The starting design was an antibody Fv directed at Ribonuclease 3, with each chain numbered sequentially as shown.

Target: MLKKFITQYWEKLAKSMLDPPQDPKTSLQEWTQKNKLPLPEYELVKQTGPAHNPEFTISVCIEDYGKVSACASSKKIAEQKAAELMLEKIGKDASV

Starting design: VH: EVQLQESGTELVKPGASVKISCKASGYDSNSDYFHWVKQRPEQGLEWIGYIFSFFGYTKYNEKFKVKATLTADQSSSTAYMQLNSLTSEDSAVYFCKRNNALNKYLNYWGQGTTLTVSS VL: DIELTQSPSSLSASLGGKVTITCKASQDISNYFGWYQHKPGKGPRLLIHYASSLRPGIPSRFRGSGSGRDYSFSISNLEGGDIATYYCLQTESPHTFGGGTKLEIK

Backbone model:
Amino acid sequence: MLKKFITQYWEKLAKSMLDPPQDPKTSLQEWTQKNKLPLPEYELVKQTGPAHNPEFTISVCIEDYGKVSACASSKKIAEQKAAELMLEKIGKDASV
Amino acid sequence: EVQLQESGTELVKPGASVKISCKASGYDSNSDYFHWVKQRPEQGLEWIGYIFSFFGYTKYNEKFKVKATLTADQSSSTAYMQLNSLTSEDSAVYFCKRNNALNKYLNYWGQGTTLTVSS
Amino acid sequence: DIELTQSPSSLSASLGGKVTITCKASQDISNYFGWYQHKPGKGPRLLIHYASSLRPGIPSRFRGSGSGRDYSFSISNLEGGDIATYYCLQTESPHTFGGGTKLEIK
């Protein structure tokens, strides 16, 4: 009886942890695909700063959810930040 | 009819933990935001945070980041809030709120869970 | 944190009358803003989404307006069922509520 309770508790906890946090860009794409929404579209808006210390500004757009932008020292990091901001923007719209 | 059923009234001792549940019904979605809101008579309504059901993304009010832990079980459409290290300041009514990322008009609240922390 | 200054804190009005409640944000919140009705023993009820959009099923005698930092809410043709506390909410980050307005009807 105690062993079964402990086993059930561990199984429930393991299920909540089976899907470890994913990269925001991947998460956003999977969400749009699962729900048959238009895919996120990323665009380099501008690149500034000196060659040894560049700053990339990337936007992400999802039809009906709008556009957000983020800045970072690499395109990949800027895309990840933009995707995270988009997830938060969707939350702002939905949470009122 | 959409319903959010919160766990019942809780009476707990200081220093303990409690886990409040919020079971959703009426529509199925993988894209729900479950929020928690604290109500005290003289402090109004305070937003605690949310969990997004699709992949468990959480966002917390910094005031509650240590006090509260938000989880969800997609298979049962149930959100949970665990409150730790309880004090009399945690005595309040706690509401869950269900919003949806795909339909802005889906906005529903539970009836509230009264928590009393008494020594 | 973004403060929402809601005014007045209480109101008393007559059946069939009109009331207006205001909410001022400490900074621009880009219309991530709504109005809630709260009656004792029940969960809050969203009336107005995105500053001015009525939720389906809410009577048009409830109105919201404003943008930026200044938001307004009115109820026309007051009914006994409108006795409640009303709250504004902003969802920029962190989410914050106004202090509430307790409405009584004579």

The heavy chain lay against the target helix bearing Trp31 and Asn35, and both chains enclosed the target's final stretch, Gly91 to Val96. All structures and binding effects described here were computed, not observed.

## Trial 1

The predicted binding outlook for light T91D was strongly negative. Thr91, in CDR-L3, had hydrogen-bonded to the target's Lys92 backbone and packed against Ser95 and Val96. The variant had no reliable pose, perhaps because a carboxylate is costly to bury beside valine.

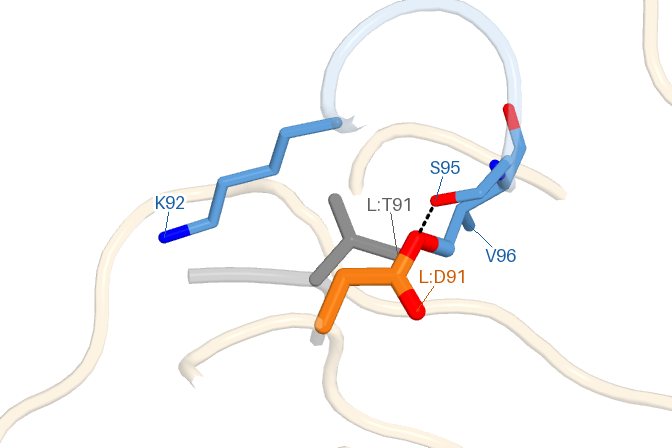
Light T91D with target Lys92, Ser95 and Val96, showing the old side chain in gray, the new in orange and the target's residues in blue. Each close-up shows one of several predicted models, with close polar atoms joined by dashes; the text goes by what most predictions agree on, which may be fewer bonds.

## Trial 2

Heavy F55E against the incumbent gave a large predicted advantage to the incumbent. The CDR-H2 phenylalanine had rested on target Ser27 and Leu87. With glutamate no dependable pose emerged, suggesting that this patch needed nonpolar cover.

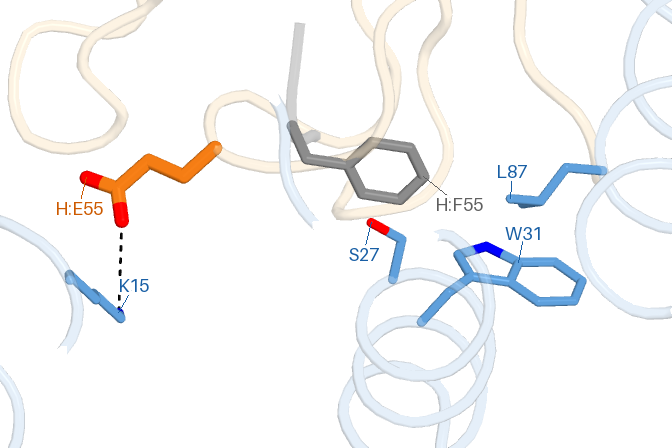
Heavy F55E with target Lys15, Ser27, Trp31 and Leu87.

## Trial 3

For light T91Q, modelled binding was roughly at parity with the incumbent. Glutamine packed on target Lys92 in place of threonine's contacts. The pose shifted, and heavy His35, Lys97 and Asn99 lost hydrogen bonds to target Ala94 and Ser95. A neutral side chain seemed easier to accommodate than aspartate, but Thr91 was kept.

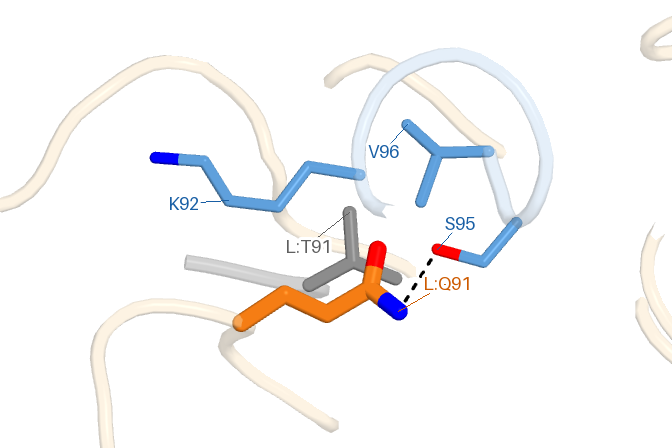
Light T91Q with target Lys92, Ser95 and Val96.

## Trial 4

With heavy S31T, predicted affinity fell sharply. Ser31, in CDR-H1, had hydrogen-bonded to target Trp31. Threonine kept the hydroxyl yet gave no credible pose, so its added methyl branch may have crowded the site.

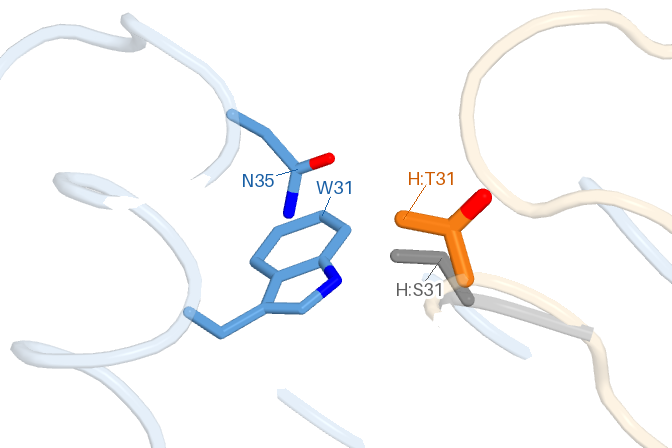
Heavy S31T with target Trp31 and Asn35.

## Trial 5

When it came to heavy S31N, computed binding improved. Asparagine kept the hydrogen bond to target Trp31 and added one to Asn35, plausibly because its amide reaches farther without branching near the backbone.

CDR-H2 also readjusted: Phe55 moved from target Leu87 to Trp31, Tyr57 bonded to Ser27, and Phe52 and Phe54 lost packing on Trp31 and Glu30, respectively. Heavy Asn99 gained a bond to the target's Val96 backbone. S31N was carried forward.

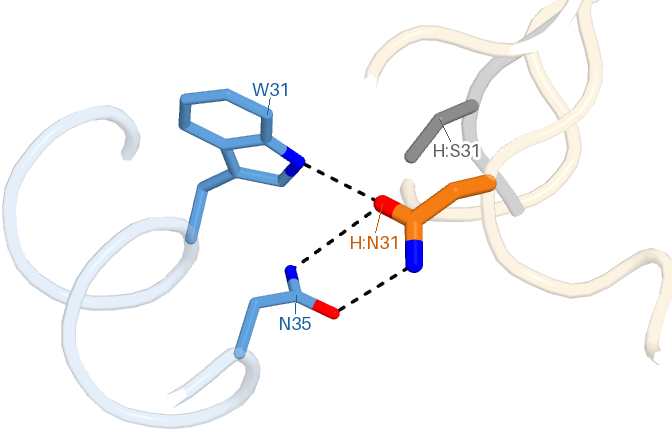
Heavy S31N with target Trp31 and Asn35.

## Trial 6

Carrying heavy N99M, the modelled complex appeared far less stable than the incumbent. Asn99, in CDR-H3, had bonded to the backbone of target Ala94 and Val96 while packing on Ala94 and Ser95. Methionine cannot replace those amide bonds, which probably explained the lack of a convincing pose.

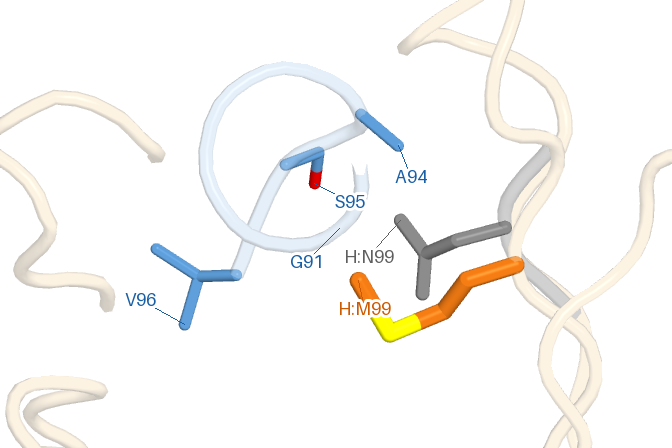
Heavy N99M with target Gly91, Ala94, Ser95 and Val96.

## Trial 7

For heavy Y33F, the computed outlook was negative. The CDR-H1 ring still packed on target Gly91 and Ala94 and now reached Ile90. Packing elsewhere was reshuffled, while heavy Tyr57 and light His49 lost hydrogen bonds to target Ser27 and Asp93. The deleted hydroxyl had no bond to the target in the incumbent, so local contacts did not explain the loss.

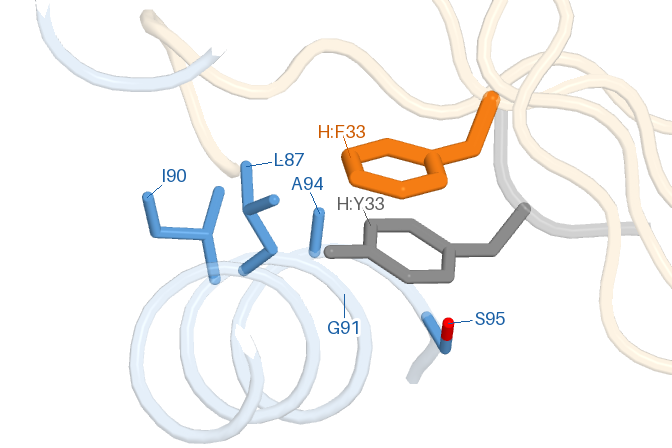
Heavy Y33F with target Leu87, Ile90, Gly91, Ala94 and Ser95.

## Trial 8

Between heavy F52L and the incumbent, the prediction heavily favored the incumbent. Phe52 had only grazed target Trp31, yet leucine left the pose unresolved. So faint a contact could hardly account for this; the ring may have supported CDR-H2 itself.

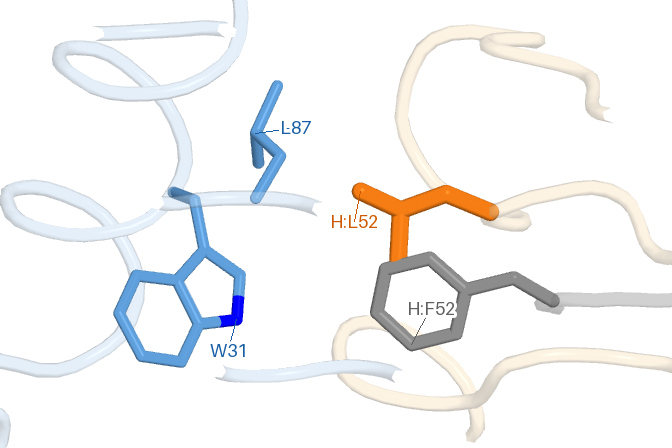
Heavy F52L with target Trp31 and Leu87.

## Trial 9

Heavy A101W produced a large loss in modelled binding. Ala101, in CDR-H3, had packed on target Trp31 and bonded through its backbone to Tyr65. No trustworthy pose was found, most likely because an indole could not fit where a methyl had sat.

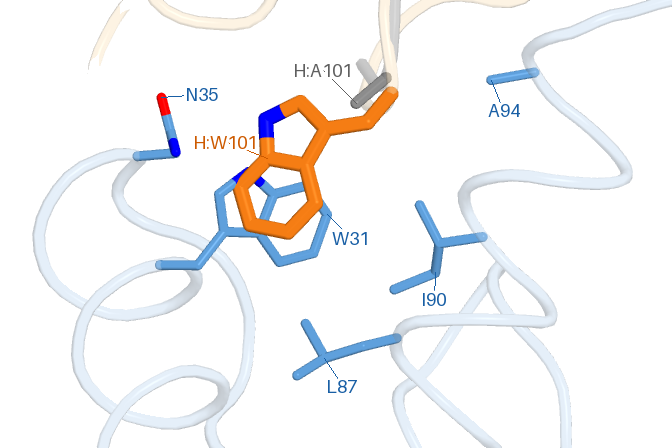
Heavy A101W, with the variant laid onto the earlier design's pose, beside target Trp31, Asn35, Leu87, Ile90 and Ala94.

## Trial 10

When heavy K104Q and light Y50F/L89R were introduced together, predicted affinity fell steeply. Heavy Lys104 and light Tyr50 had brushed target Asp93, and neither replacement held a lasting contact. Light Arg89 packed on target Val96 as leucine had, but in a different overall pose. Placing a charge against valine may have been costly, although no substitution was isolated.

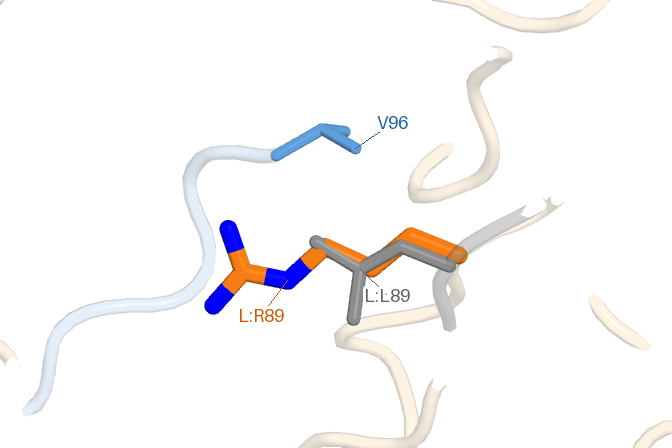
Light L89R beside target Val96, with the old binder laid onto the new pose.

## Trial 11

With heavy A101Q, computed binding got worse. Glutamine bonded to the target's Ile90 backbone but gave up alanine's contacts with Trp31 and Tyr65. As the pose shifted, heavy Tyr33 left target Ala94 for Ile90 and Lys92, and heavy His35 released Ser95. Together with the tryptophan result, this suggested a site with little spare room.

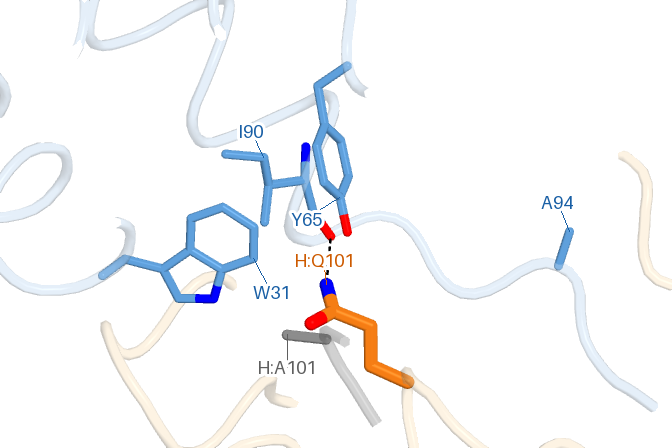
Heavy A101Q with target Trp31, Tyr65, Ile90 and Ala94.

## Trial 12

The complex carrying heavy N107V was predicted to be much less stable than the incumbent. Asn107, in CDR-H3, had bonded to the backbone of target Val96, which the new valine scarcely reached. The binder shifted, and new contacts with target Leu87, Asp93 and Val96 apparently failed to offset those lost from heavy Tyr33 and His35 to Ala94 and Ser95.

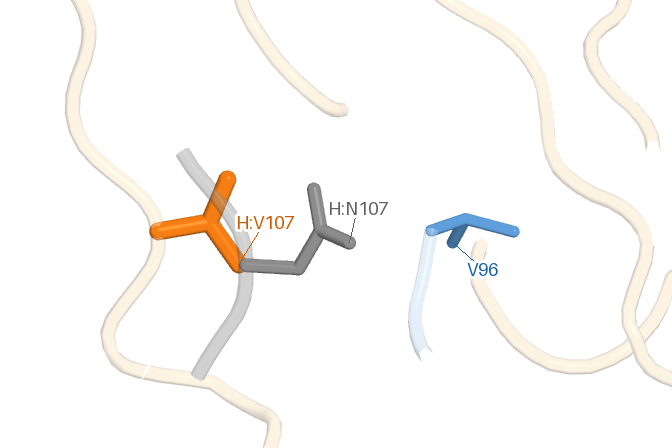
Heavy N107V with target Val96.

## Trial 13

The modelled outlook for heavy N107S was about neutral, and Asn107 stayed. Serine also lost the bond to target Val96, retaining only a marginal contact. That bond therefore seemed dispensable, and valine's penalty more likely came from its branched, nonpolar side chain.

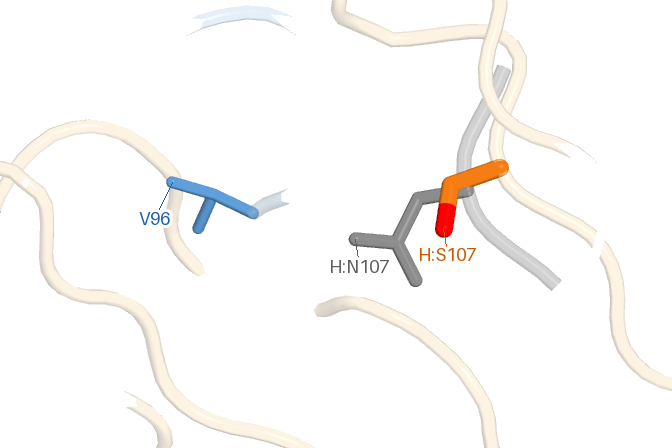
Heavy N107S with target Val96.

## Trial 14

Set against light E92H, the incumbent held a wide predicted advantage. The CDR-L3 glutamate had packed against target Lys92 and formed a salt bridge with it. Histidine offers no negative charge, a likely reason that the variant found no settled pose.

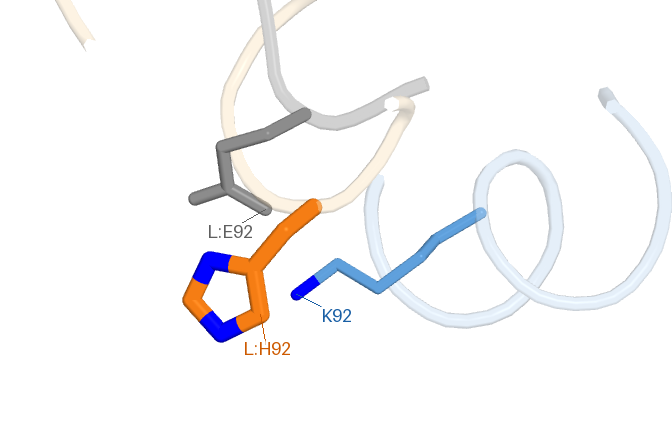
Light E92H with target Lys92.

## Trial 15

Heavy Y57W yielded a gain in computed binding over the incumbent. Tryptophan traded tyrosine's hydrogen bond to target Ser27 for packing on Ser27 and Leu87, and light Leu46 gained packing on target Val96. The broader ring presumably helped by covering the leucine that heavy Phe55 had earlier vacated. Y57W was carried forward.

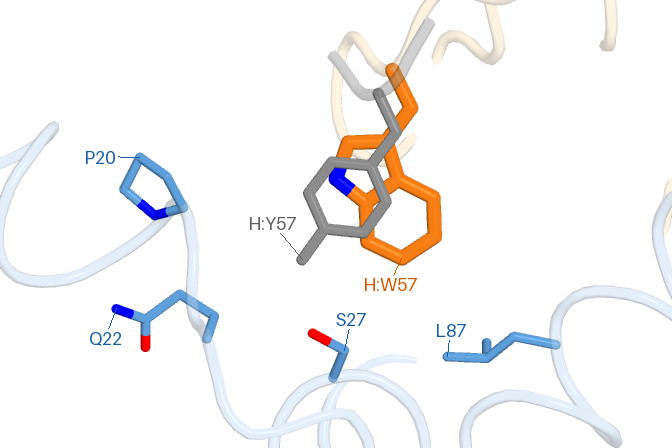
Heavy Y57W with target Pro20, Gln22, Ser27 and Leu87.

## Trial 16

Through heavy L106A and light R55Y/T91V, predicted affinity rose. Heavy Ala106 lightly touched target Ala94, where leucine had made no stable contact, and light position 55 had none before or after. Light Val91 kept threonine's packing on target Val96 but lost its Lys92 bond and Ser95 contact.

Light Tyr32 and Tyr50 gained hydrogen bonds to target Asp93, and Tyr32 also packed on Val96. Heavy Asn107 and light Tyr36 lost their bonds to target Val96, and heavy His35 its packing on Ser95. A more nonpolar seat for Val96 may have helped, but credit could not be divided. All three substitutions were carried forward.

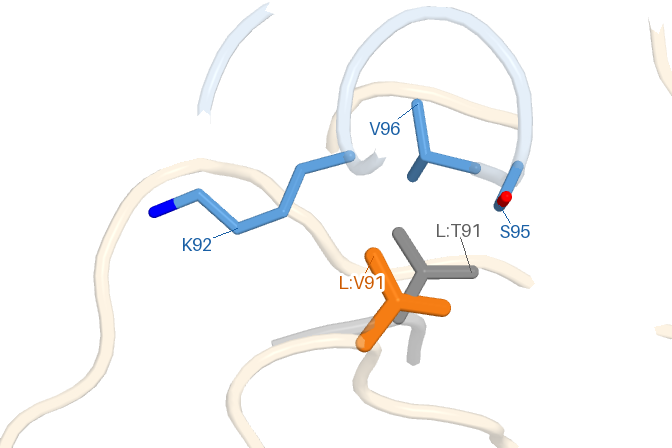
Light T91V with target Lys92, Ser95 and Val96.

## Trial 17

As for heavy F52V/W57F/L102T, modelled binding became far worse. Val52 and Phe57 held no persistent target contact, forfeiting the light touch on Trp31 and the packing on Ser27 and Leu87. Thr102, in CDR-H3, only skimmed target Trp31, Asn35 and Tyr65, whereas leucine had packed on the first two.

The shifted pose restored a salt bridge from heavy Lys59 to target Glu88 and backbone bonds to Val96, but loosened light His49 and Tyr50. Shrinking several nonpolar side chains probably removed too much packing, though their separate effects were unknown.

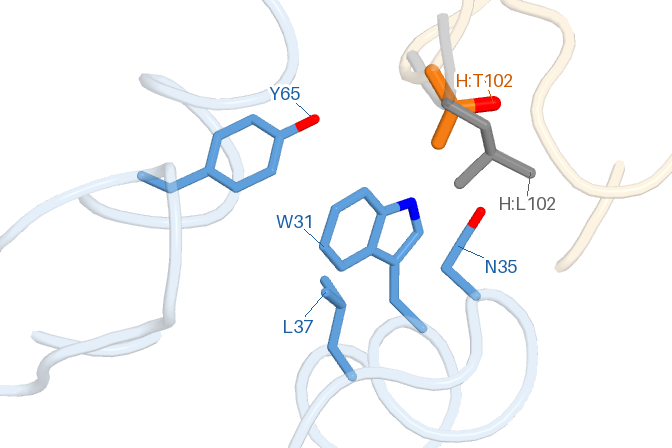
Heavy L102T with target Trp31, Asn35, Leu37 and Tyr65.

## The resulting design

The best design combined heavy S31N/Y57W/L106A with light R55Y/T91V. Its interface was modelled with confidence, and its predicted binding far exceeded that of the start.

Final design: VH: EVQLQESGTELVKPGASVKISCKASGYDSNNDYFHWVKQRPEQGLEWIGYIFSFFGWTKYNEKFKVKATLTADQSSSTAYMQLNSLTSEDSAVYFCKRNNALNKYANYWGQGTTLTVSS VL: DIELTQSPSSLSASLGGKVTITCKASQDISNYFGWYQHKPGKGPRLLIHYASSLYPGIPSRFRGSGSGRDYSFSISNLEGGDIATYYCLQVESPHTFGGGTKLEIK

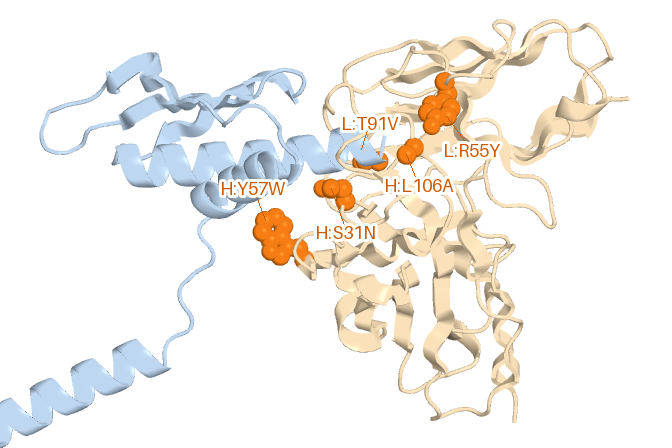
The whole final complex, with the target in pale blue, the binder in pale orange and side chains differing from the start as orange spheres.

Around target Ser27, Trp31, Asn35 and Leu87, the predictions favored broad nonpolar cover from heavy Phe54, Phe55, Trp57 and Leu102, with an amide at heavy 31 and a small alanine at heavy 101. They also favored keeping heavy Phe52 and Tyr33, for reasons their contacts left unclear.

Along the target's final stretch, they favored polar partners for Ala94 and Ser95, supplied by heavy His35, Lys97 and Asn99, and an acid at light 92 opposite target Lys92. In the best model, light Tyr32 and Tyr50 bonded to target Asp93 and joined light His49 and Val91 around Val96.

The predictions disfavored acids at heavy 55 and light 91, threonine at heavy 31, methionine at heavy 99, bulk at heavy 101 and valine at heavy 107. New hydrogen bonds did not compensate when the binder slipped from its seat on target Ala94 and Ser95.